Substitutions in an antibody against an Actinomycetes phosphopantetheine-binding protein

The target, a phosphopantetheine-binding protein from Actinomycetes or possibly one domain of it: MLAPVHAITTELIVGLIQAQVPDLGAEIPLSGDTDLWAAGMDSLSSVAVIVAVEEECDVEFPDELLTREVFSSAASIAAAVRSLT

The starting antibody Fv, numbered sequentially along each chain: VH: QVQLVQSGAELKKPGSSVKVSCKASGYTSTDRNRNWVKQAPGQGLEWIGRIYHGFEGAHYNQDFKDKATLTVDKSTNTAYMELSSLRSEDTAVYYCARRPSRNNLDWGQGTLVTVSS VL: DIQMTQSPSTLSASVGDRVTITCKASENARRKVSWYQQKPGKAPKLLIYGNHGLSTGVPSRFSGSGSGTDFTLTISSLQPDDFATYYCGQYMNGEYTFGQGTKVEVK

Structure prediction before any mutation:
């Protein structure tokens, strides 16, 4: 299996979050370390982010990775996706 | 090994509501998704939706958005599905399920809900 | 929305037969398919994940194949324990979609 041209990066995940939750960090750009829950991610927007990440990265998150801790930043999401690939 | 144990069978009248529980055993982490699936008598499987335990957010099949409400009690690791305004076509076995790994579901034993006058 | 269509709906077979069940997705989503076995009064049981991965404890006479829109479950030599209903399932856009089922019954 050949690796895809794009790697699973924190920047890729930031872009997915911005697309799904455009108001998140609207005044100050999101970084990979931004605490997404403190920045305003809620129950509905978190589901949108999960679905977008699964689709773009071609992964299915198992129960143990669908946590507030894993979804607290783009960096932690990216690390979780890498653990699945 | 995680097992899903559902509440017992329910006999309900049209117009009432029912709340089915699904408790996970054998794992104490709060990171529990619960999918819900309907199987009407002699019929196939219909996915109702999923509650994300850690987020308390739910994703619903559009056909069930006005019928089902999914919740979770984090302290007991128990997921609930409430069905409102019950009708005879809501008679079914309702399963809860989790996704322990990619591309699969691991199912509870099912809860029969019977709606009759 | 992706729909999964199984064929046949019912299949009569004898012990020892090779049984083939197909599942067609309405779109090429490049997603993988799971196969489940269900006996009356019981919850579905996972057989195959990821198009062809055998779940723990599932006999090797079960196999899965396919990609794109066309997927197949094969039982190479049907055993008495294999008379049951089989479902394909797919996960996409945060949703599970199931085929309508294939009942494998005694000829």
């Amino acid at each position: 299996m050949l690796a895809p041209v794009h790697a699973i990066t924190t920047e890729l995940i930031v872009g997915l979050i911005q697309a799904q939750v455009p108001d998140l960090g609207a005044e100050i750009p999101l970084s990979g370390d931004t605490d997404l829950w403190a920045a305003g991610m809620d129950s509905l927007s978190s589901v949108a982010v999960i679905v977008a990440v699964e689709e773009e990265c071609d992964v299915e998150f198992p129960d143990e990775l669908l946590t507030r801790e894993v979804f607290s930043s783009a960096a932690s999401i990216a690390a979780a996706v890498r653990s699945l690939t | 090994q995680v097992q899903l144990v559902q509440s017992g069978a329910e006999l309900k009248k049209p117009g009432s509501s029912v709340k089915v529980s699904c408790k996970a055993s054998g794992y104490t982490s709060t990171d529990r998704n619960r999918n819900w699936v309907k199987q009407a008598p002699g019929q196939g499987l219909e996915w109702i939706g999923r509650i994300y335990h850690g987020f308390e957010g739910a994703h619903y099949n559009q056909d069930f958005k006005d019928k089902a409400t999914l919740t979770v009690d984090k302290s007991t690791n128990t997921a609930y599905m409430e069905l409102s305004s019950l009708r005879s076509e809501d008679t079914a076995v309702y399963y809860c399920a989790r996704r322990p790994s990619r591309n699969n579901l691991d199912w509870g034993q099912g809860t029969l809900v019977t709606v009759s006058s | 929305d992706i729909q999964m269509t199984q064929s046949p709906s019912t299949l009569s077979a004898s012990v020892g037969d090779r049984v083939t069940i197909t599942c067609k997705a309405s779109e090429n989503a490049r997603r993988k398919v799971s196969w489940y076995q269900q006996k009356p009064g019981k919850a579905p049981k996972l057989l195959i994940y990821g198009n062809h991965g055998l779940s723990t404890g599932v006999p090797s006479r079960f196999s899965g194949s396919g990609s794109g829109t066309d997927f197949t479950l094969t039982i190479s030599s049907l055993q008495p324990d294999d008379f049951a209903t089989y479902y394909c399932g797919q996960y996409m856009n945060g949703e599970y979609t199931f085929g309508q089922g294939t009942k494998v019954e005694v000829k």

All structures and binding changes here are computed predictions, not laboratory measurements.

What does light-chain Arg31→Thr do to the starting design? Predicted affinity decreases sharply. This CDR-L1 arginine forms salt bridges with target Glu55 and Asp58, which short, neutral threonine cannot make. The mutant has no reliable pose, suggesting that those charge pairs help anchor the antibody.

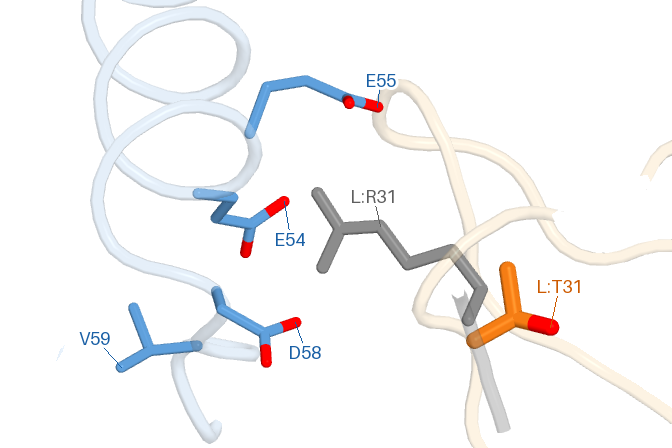
Light-chain Arg31→Thr near target Glu54, Glu55 and Asp58, with the old side chain gray, the new one orange and target residues blue. These views use one predicted model apiece and draw its polar contacts as dashes; the text goes by what most predictions agree on, which may be fewer bonds.

How does heavy-chain Glu56→Asp fare? It is predicted to strengthen binding and becomes the current lead. The CDR-H2 side chain shortens but keeps its charge. Both versions only graze target Ser43, so the contacts do not explain the gain.

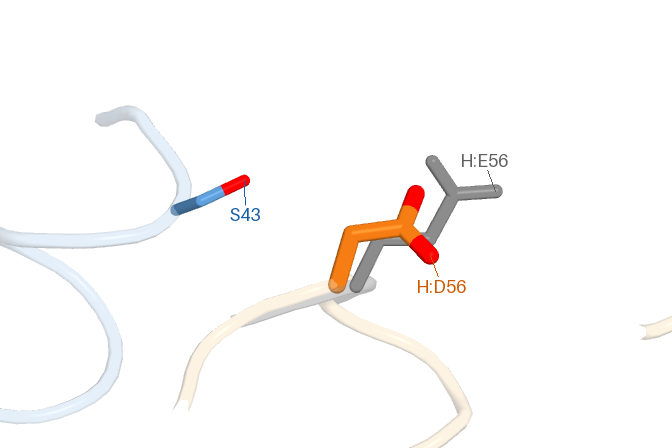
Heavy-chain Glu56→Asp beside target Ser43.

What follows from heavy-chain Gly54→Ser + light-chain Arg30→Lys? Predicted affinity increases, and both substitutions join the current lead. Light-chain Lys30 hydrogen-bonds to the backbone of target Glu55 and rests against Asp58, residues the arginine only skimmed. Nearby, light-chain Lys32 gains a salt bridge to target Glu55, while heavy-chain Ser54 lightly touches target Leu66, Thr67 and Arg68. A closer fit to the acidic patch may help, but neither substitution is tested alone.

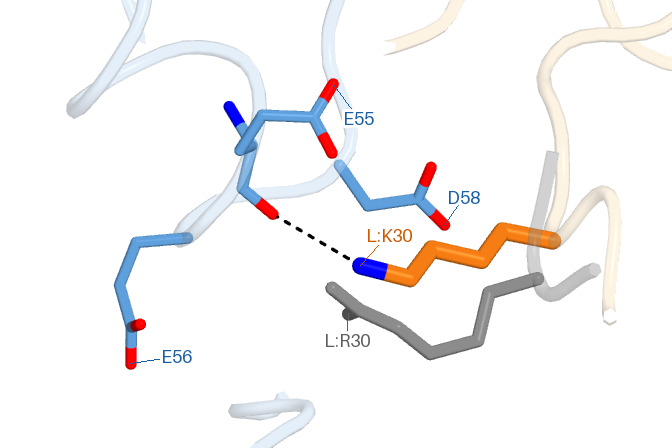
Light-chain Arg30→Lys with target Glu55, Glu56 and Asp58.

What is the effect of light-chain Gly94→Ala? It is expected to reduce affinity, so glycine stays. Alanine gives CDR-L3 a hydrophobic contact with target Val51, but light-chain Arg31 no longer packs against target Asp58. The loop may need glycine's small size or backbone freedom.

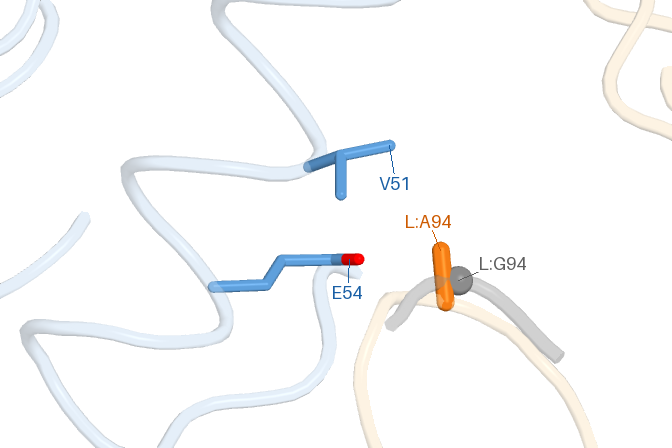
Light-chain Gly94→Ala near target Val51 and Glu54.

How does heavy-chain Phe55→Trp + Gly57→Ala compare with the current lead? Predicted affinity falls steeply. Heavy-chain Phe55 nestles among target Trp37, Ser46, Ile50, Leu66, Thr67 and Phe71. Tryptophan keeps these neighbors and hydrogen-bonds to target Ser46, and the alanine meets target Ser43. However, heavy-chain Arg99 loses its salt bridge to target Glu60. Added bulk in CDR-H2 may disturb the fit elsewhere; the pair is dropped.

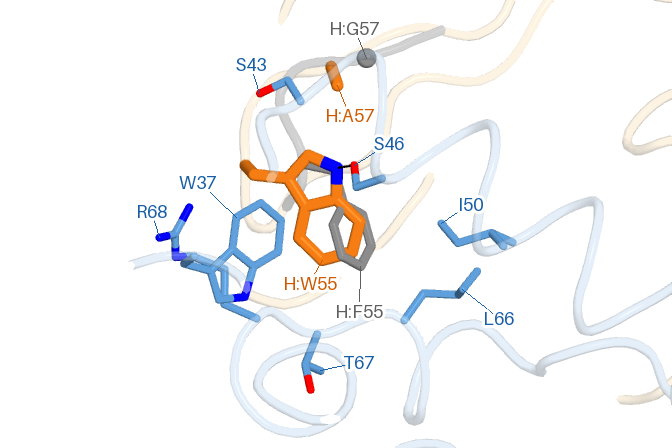
Heavy-chain Phe55→Trp + Gly57→Ala amid target Trp37, Ser43, Ser46, Ile50 and Leu66.

What happens with heavy-chain Ser29→Tyr + Asp31→Gly + Pro100→Glu? The mutant is predicted to weaken binding greatly and is set aside. Glycine removes a like-charge clash with target Asp63, but the tyrosine finds no partner, and heavy-chain residue 100 loses its backbone hydrogen bond to target Glu64. Replacing rigid proline may loosen CDR-H3, and glutamate seems ill suited to so acidic a surface.

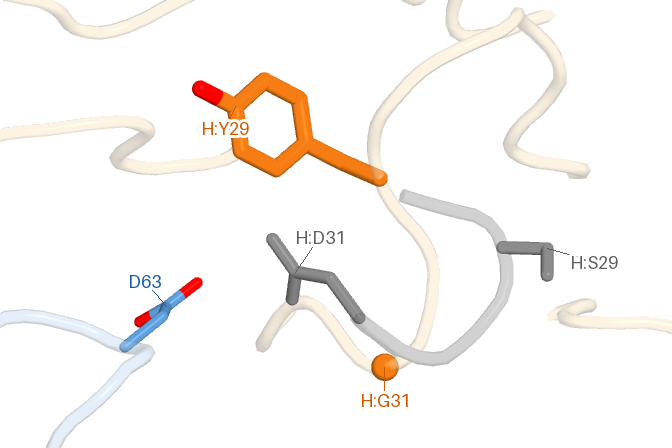
Heavy-chain Asp31→Gly + Ser29→Tyr with target Asp63.

What about heavy-chain Tyr52→Arg + light-chain Arg31→Tyr + Met92→Val? Predicted affinity drops markedly, leaving the current lead in place. Heavy-chain Tyr52 covers target Val47, Ile50 and Leu66, a greasy patch poorly matched to arginine. The antibody adopts a different pose, with the new arginine pairing with target Asp58, formerly the partner of light-chain Arg31. The new tyrosine and valine lie by target Glu60. Two anchors are probably lost together.

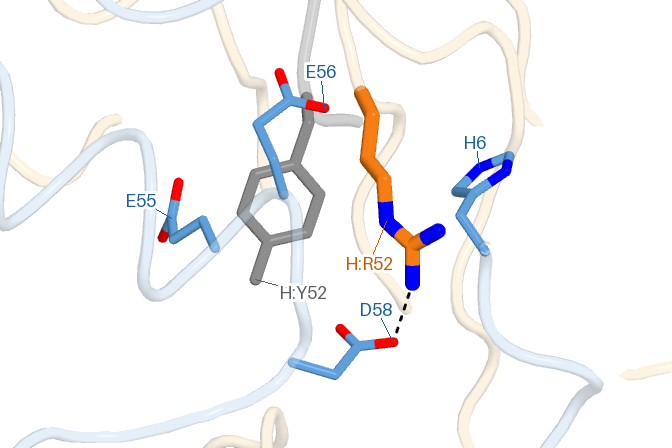
Heavy-chain Tyr52→Arg near target Glu55, Glu56 and Asp58, with the old binder overlaid on the new pose.

What does heavy-chain Ser29→Tyr do alone? It is expected to reduce affinity and is not kept. Neither side chain at this CDR-H1 position holds a steady target contact. Light-chain Lys30 and Arg31 stop packing against target Asp58, so the cost appears indirect.

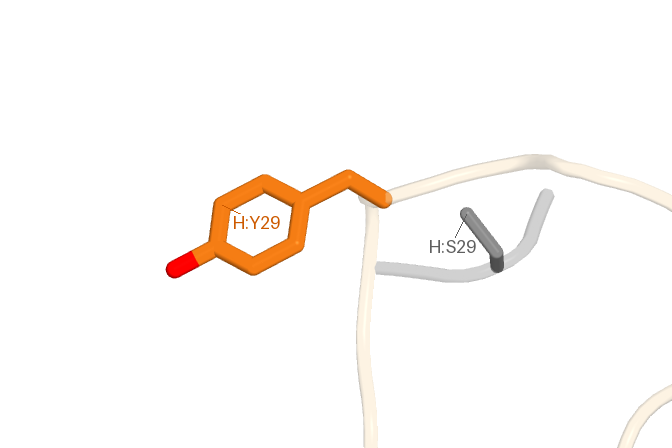
Heavy-chain Ser29→Tyr, with the old binder overlaid on the new pose and no target residue close enough to draw.

And heavy-chain Ser29→Tyr + light-chain Gly94→Ala? Predicted affinity decreases heavily, and the pair is discarded. The tyrosine just brushes target Glu64 and the alanine again meets target Val51, while heavy-chain Asn33 loses its packing with target Asp63. Each substitution is unfavorable alone in this background, and their costs seem to accumulate.

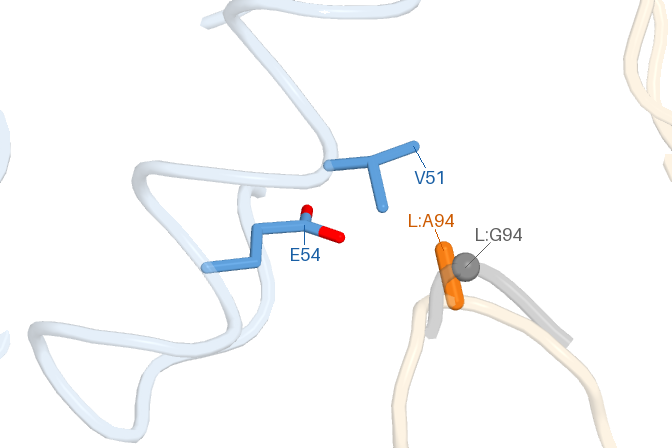
Light-chain Gly94→Ala beside target Val51 and Glu54.

How does heavy-chain Arg102→Pro + light-chain Lys32→Trp + Tyr91→Arg perform? It is predicted to weaken binding, so the current lead stands. Light-chain Arg91 forms salt bridges with target Glu54 and Glu60, and the tryptophan lies along target Asp58, Val59 and Glu60. Gone, though, are the lysine's salt bridge to target Glu55 and heavy-chain Arg102's hydrogen bond to the backbone of target Leu84. The new charge pairs apparently do not cover the losses.

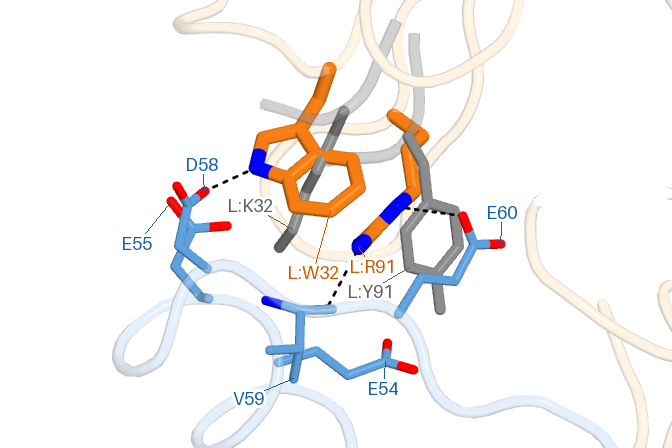
Light-chain Lys32→Trp + Tyr91→Arg with target Glu54, Glu55, Asp58, Val59 and Glu60.

What comes of heavy-chain Pro100→Ser + Ser101→Tyr? A large reduction in affinity is expected, and neither is retained. Both CDR-H3 positions lose steady contact, including the backbone hydrogen bond to target Glu64. That bond also vanishes with glutamate at heavy-chain position 100, suggesting that proline shapes the loop for it.

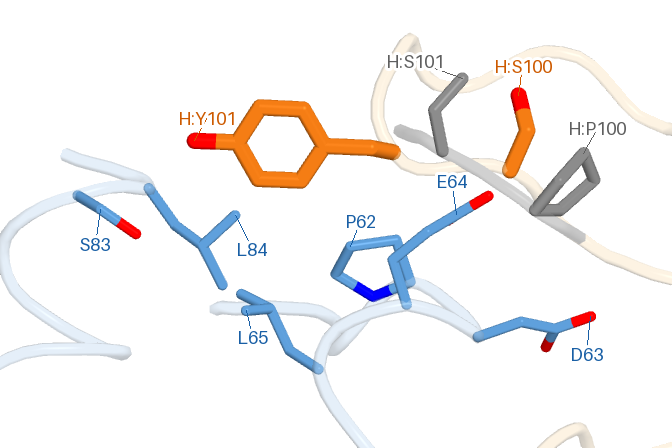
Heavy-chain Pro100→Ser + Ser101→Tyr near target Pro62, Asp63 and Glu64.

What is the result of heavy-chain Arg99→Leu + light-chain Lys30→Leu? Predicted affinity declines sharply, and the mutant is passed over. The arginine's salt bridge to target Glu60 and backbone bonds to target Asp63 disappear, as does the lysine's hold on target Glu55 and Asp58. Neither leucine settles against the target, and the pose shifts, plausibly because hydrocarbon side chains offer carboxylates no partner.

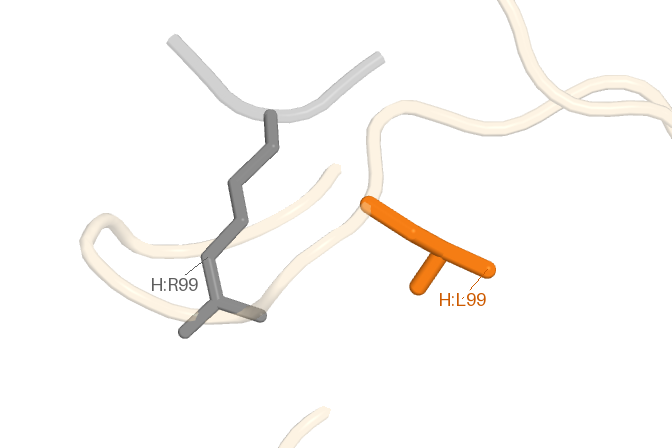
Heavy-chain Arg99→Leu, with the old binder overlaid on the new pose and no target residue within drawing range.

Where does heavy-chain Asp31→His + Arg102→His + light-chain Lys32→Val rank? It is predicted to weaken binding severely and goes no further. Valine cannot reproduce the lysine's salt bridge to target Glu55, and histidine is shorter and usually uncharged compared with the arginine that reaches target Leu84. Lost positive charge may matter, but without a trustworthy pose the cause stays uncertain.

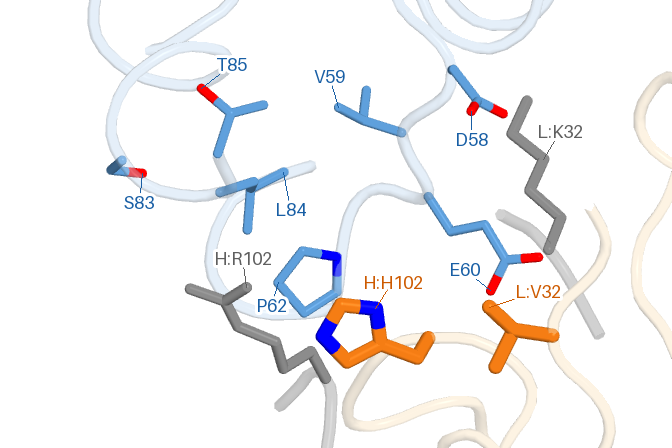
Light-chain Lys32→Val + heavy-chain Arg102→His near target Asp58, Val59, Glu60 and Leu84.

What does heavy-chain His53→Pro change? Predicted affinity decreases, so histidine remains. Neither residue steadily touches the target, yet light-chain Lys32 loses its bonds to target Glu54 and Glu55. Proline may reshape CDR-H2 enough to nudge the whole antibody.

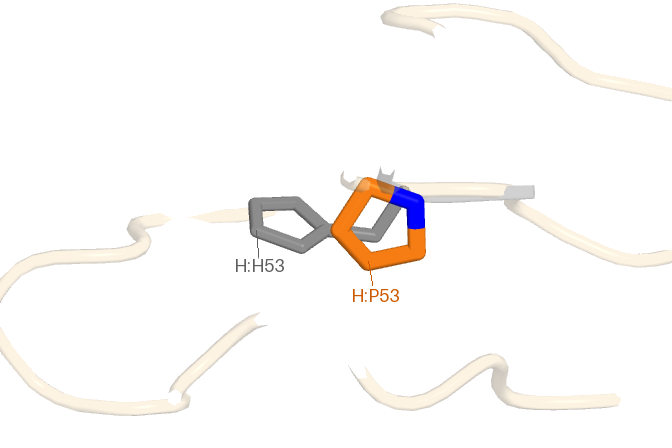
Heavy-chain His53→Pro, with no target residue near enough to show.

How about heavy-chain Pro100→Asn + light-chain Arg31→Asn + Tyr91→His? These substitutions are expected to reduce affinity substantially and are left behind. Heavy-chain residue 100 again loses its backbone bond to target Glu64. Light-chain Asn31 gives up the salt bridge to target Asp58, and the histidine keeps contact with target Glu60 but lacks tyrosine's hydrogen bond to Glu54. Any of these losses could contribute.

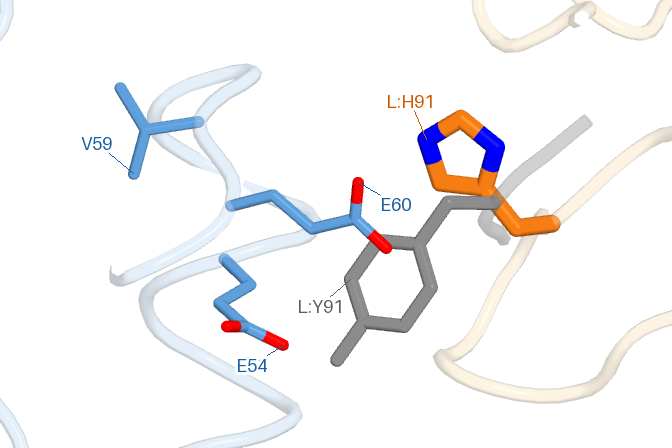
Light-chain Tyr91→His with target Glu54, Val59 and Glu60.

What do heavy-chain Asp31→Pro + Phe55→Tyr + light-chain Lys30→Pro yield? Predicted affinity plunges, and the current lead is unchanged. No dependable pose emerges, so explanations are tentative. Tyrosine adds a hydroxyl to the ring that occupies the largely hydrophobic site around target Ile50 and Leu66, while the prolines constrain two loops and remove a lysine facing target Asp58.

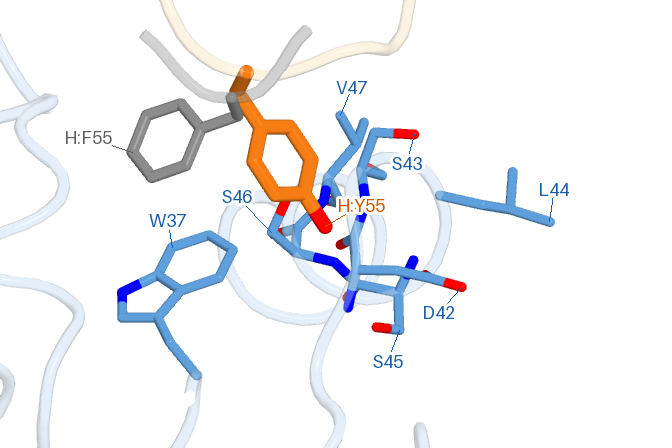
Heavy-chain Phe55→Tyr overlaid on the earlier design's pose, near target Trp37, Ser43, Ser46 and Val47.

What happens with heavy-chain Ser29→Tyr + Arg32→Ile + light-chain Asn93→Thr? The combination is expected to enhance affinity and becomes the current lead. The tyrosine now packs against target Asp63 and Glu64 and hydrogen-bonds to the Asp63 backbone. The isoleucine only grazes target Asp63, and the threonine preserves asparagine's contacts with target Glu55. Heavy-chain Asp31 no longer crowds target Asp63, and heavy-chain His59 reaches target Val47 and Val51, although heavy-chain Arg99 loses its backbone bonds to target Asp63. Since the tyrosine is unfavorable alone, it appears to depend on its companions, perhaps through isoleucine repositioning CDR-H1.

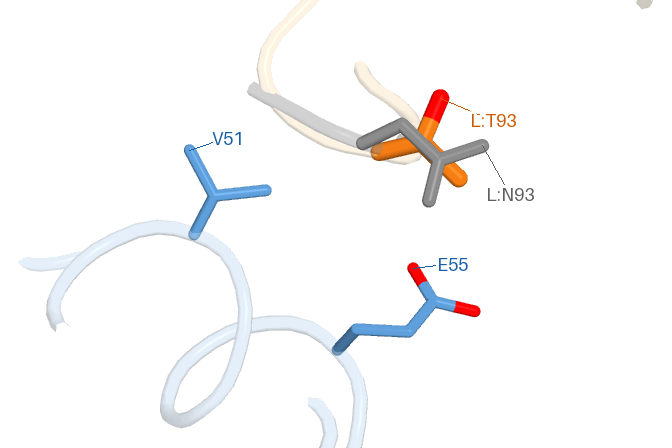
Light-chain Asn93→Thr beside target Val51 and Glu55.

The best design overall carries heavy-chain Ser29→Tyr + Arg32→Ile + Gly54→Ser + Glu56→Asp and light-chain Arg30→Lys + Asn93→Thr. Its modelled interface is confident, and its predicted affinity is far above the start's.

Its sequence: VH: QVQLVQSGAELKKPGSSVKVSCKASGYTYTDINRNWVKQAPGQGLEWIGRIYHSFDGAHYNQDFKDKATLTVDKSTNTAYMELSSLRSEDTAVYYCARRPSRNNLDWGQGTLVTVSS VL: DIQMTQSPSTLSASVGDRVTITCKASENAKRKVSWYQQKPGKAPKLLIYGNHGLSTGVPSRFSGSGSGTDFTLTISSLQPDDFATYYCGQYMTGEYTFGQGTKVEVK

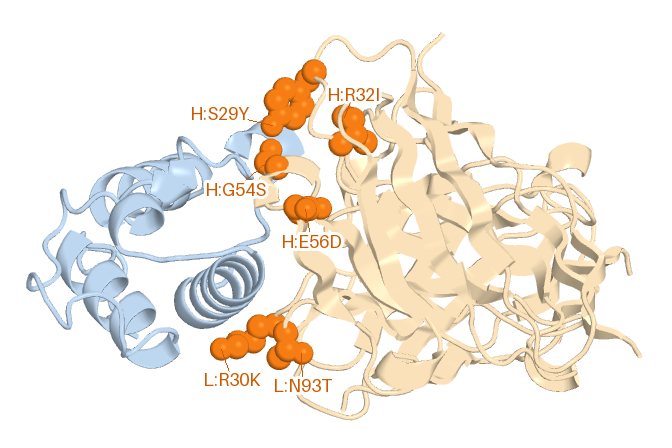
The final complex, with the target pale blue, the binder pale orange and side chains that differ from the start as orange spheres.

For this target, the predictions favor aromatic rings at heavy-chain Tyr52 and Phe55, over the hydrophobic patch of target Trp37, Val47, Ile50, Leu66 and Phe71. They favor positive charge and hydrogen-bond donors facing the acidic surface: light-chain Arg31 at target Glu55 and Asp58, light-chain Tyr91 and heavy-chain Arg99 at target Glu60, and heavy-chain Arg98 and Asn33 at target Asp63. Heavy-chain Tyr29 adds packing there, but is favored only alongside heavy-chain Ile32 and light-chain Thr93.

The predictions disfavor neutralizing light-chain Arg31, enlarging light-chain Gly94 and placing proline at heavy-chain position 53. Mutants that replace heavy-chain Phe55 or Pro100, or swap interface lysines and arginines for neutral residues, also rank lower, though that evidence comes from combined substitutions. A new local contact is no guarantee of higher predicted affinity when it comes with losses elsewhere.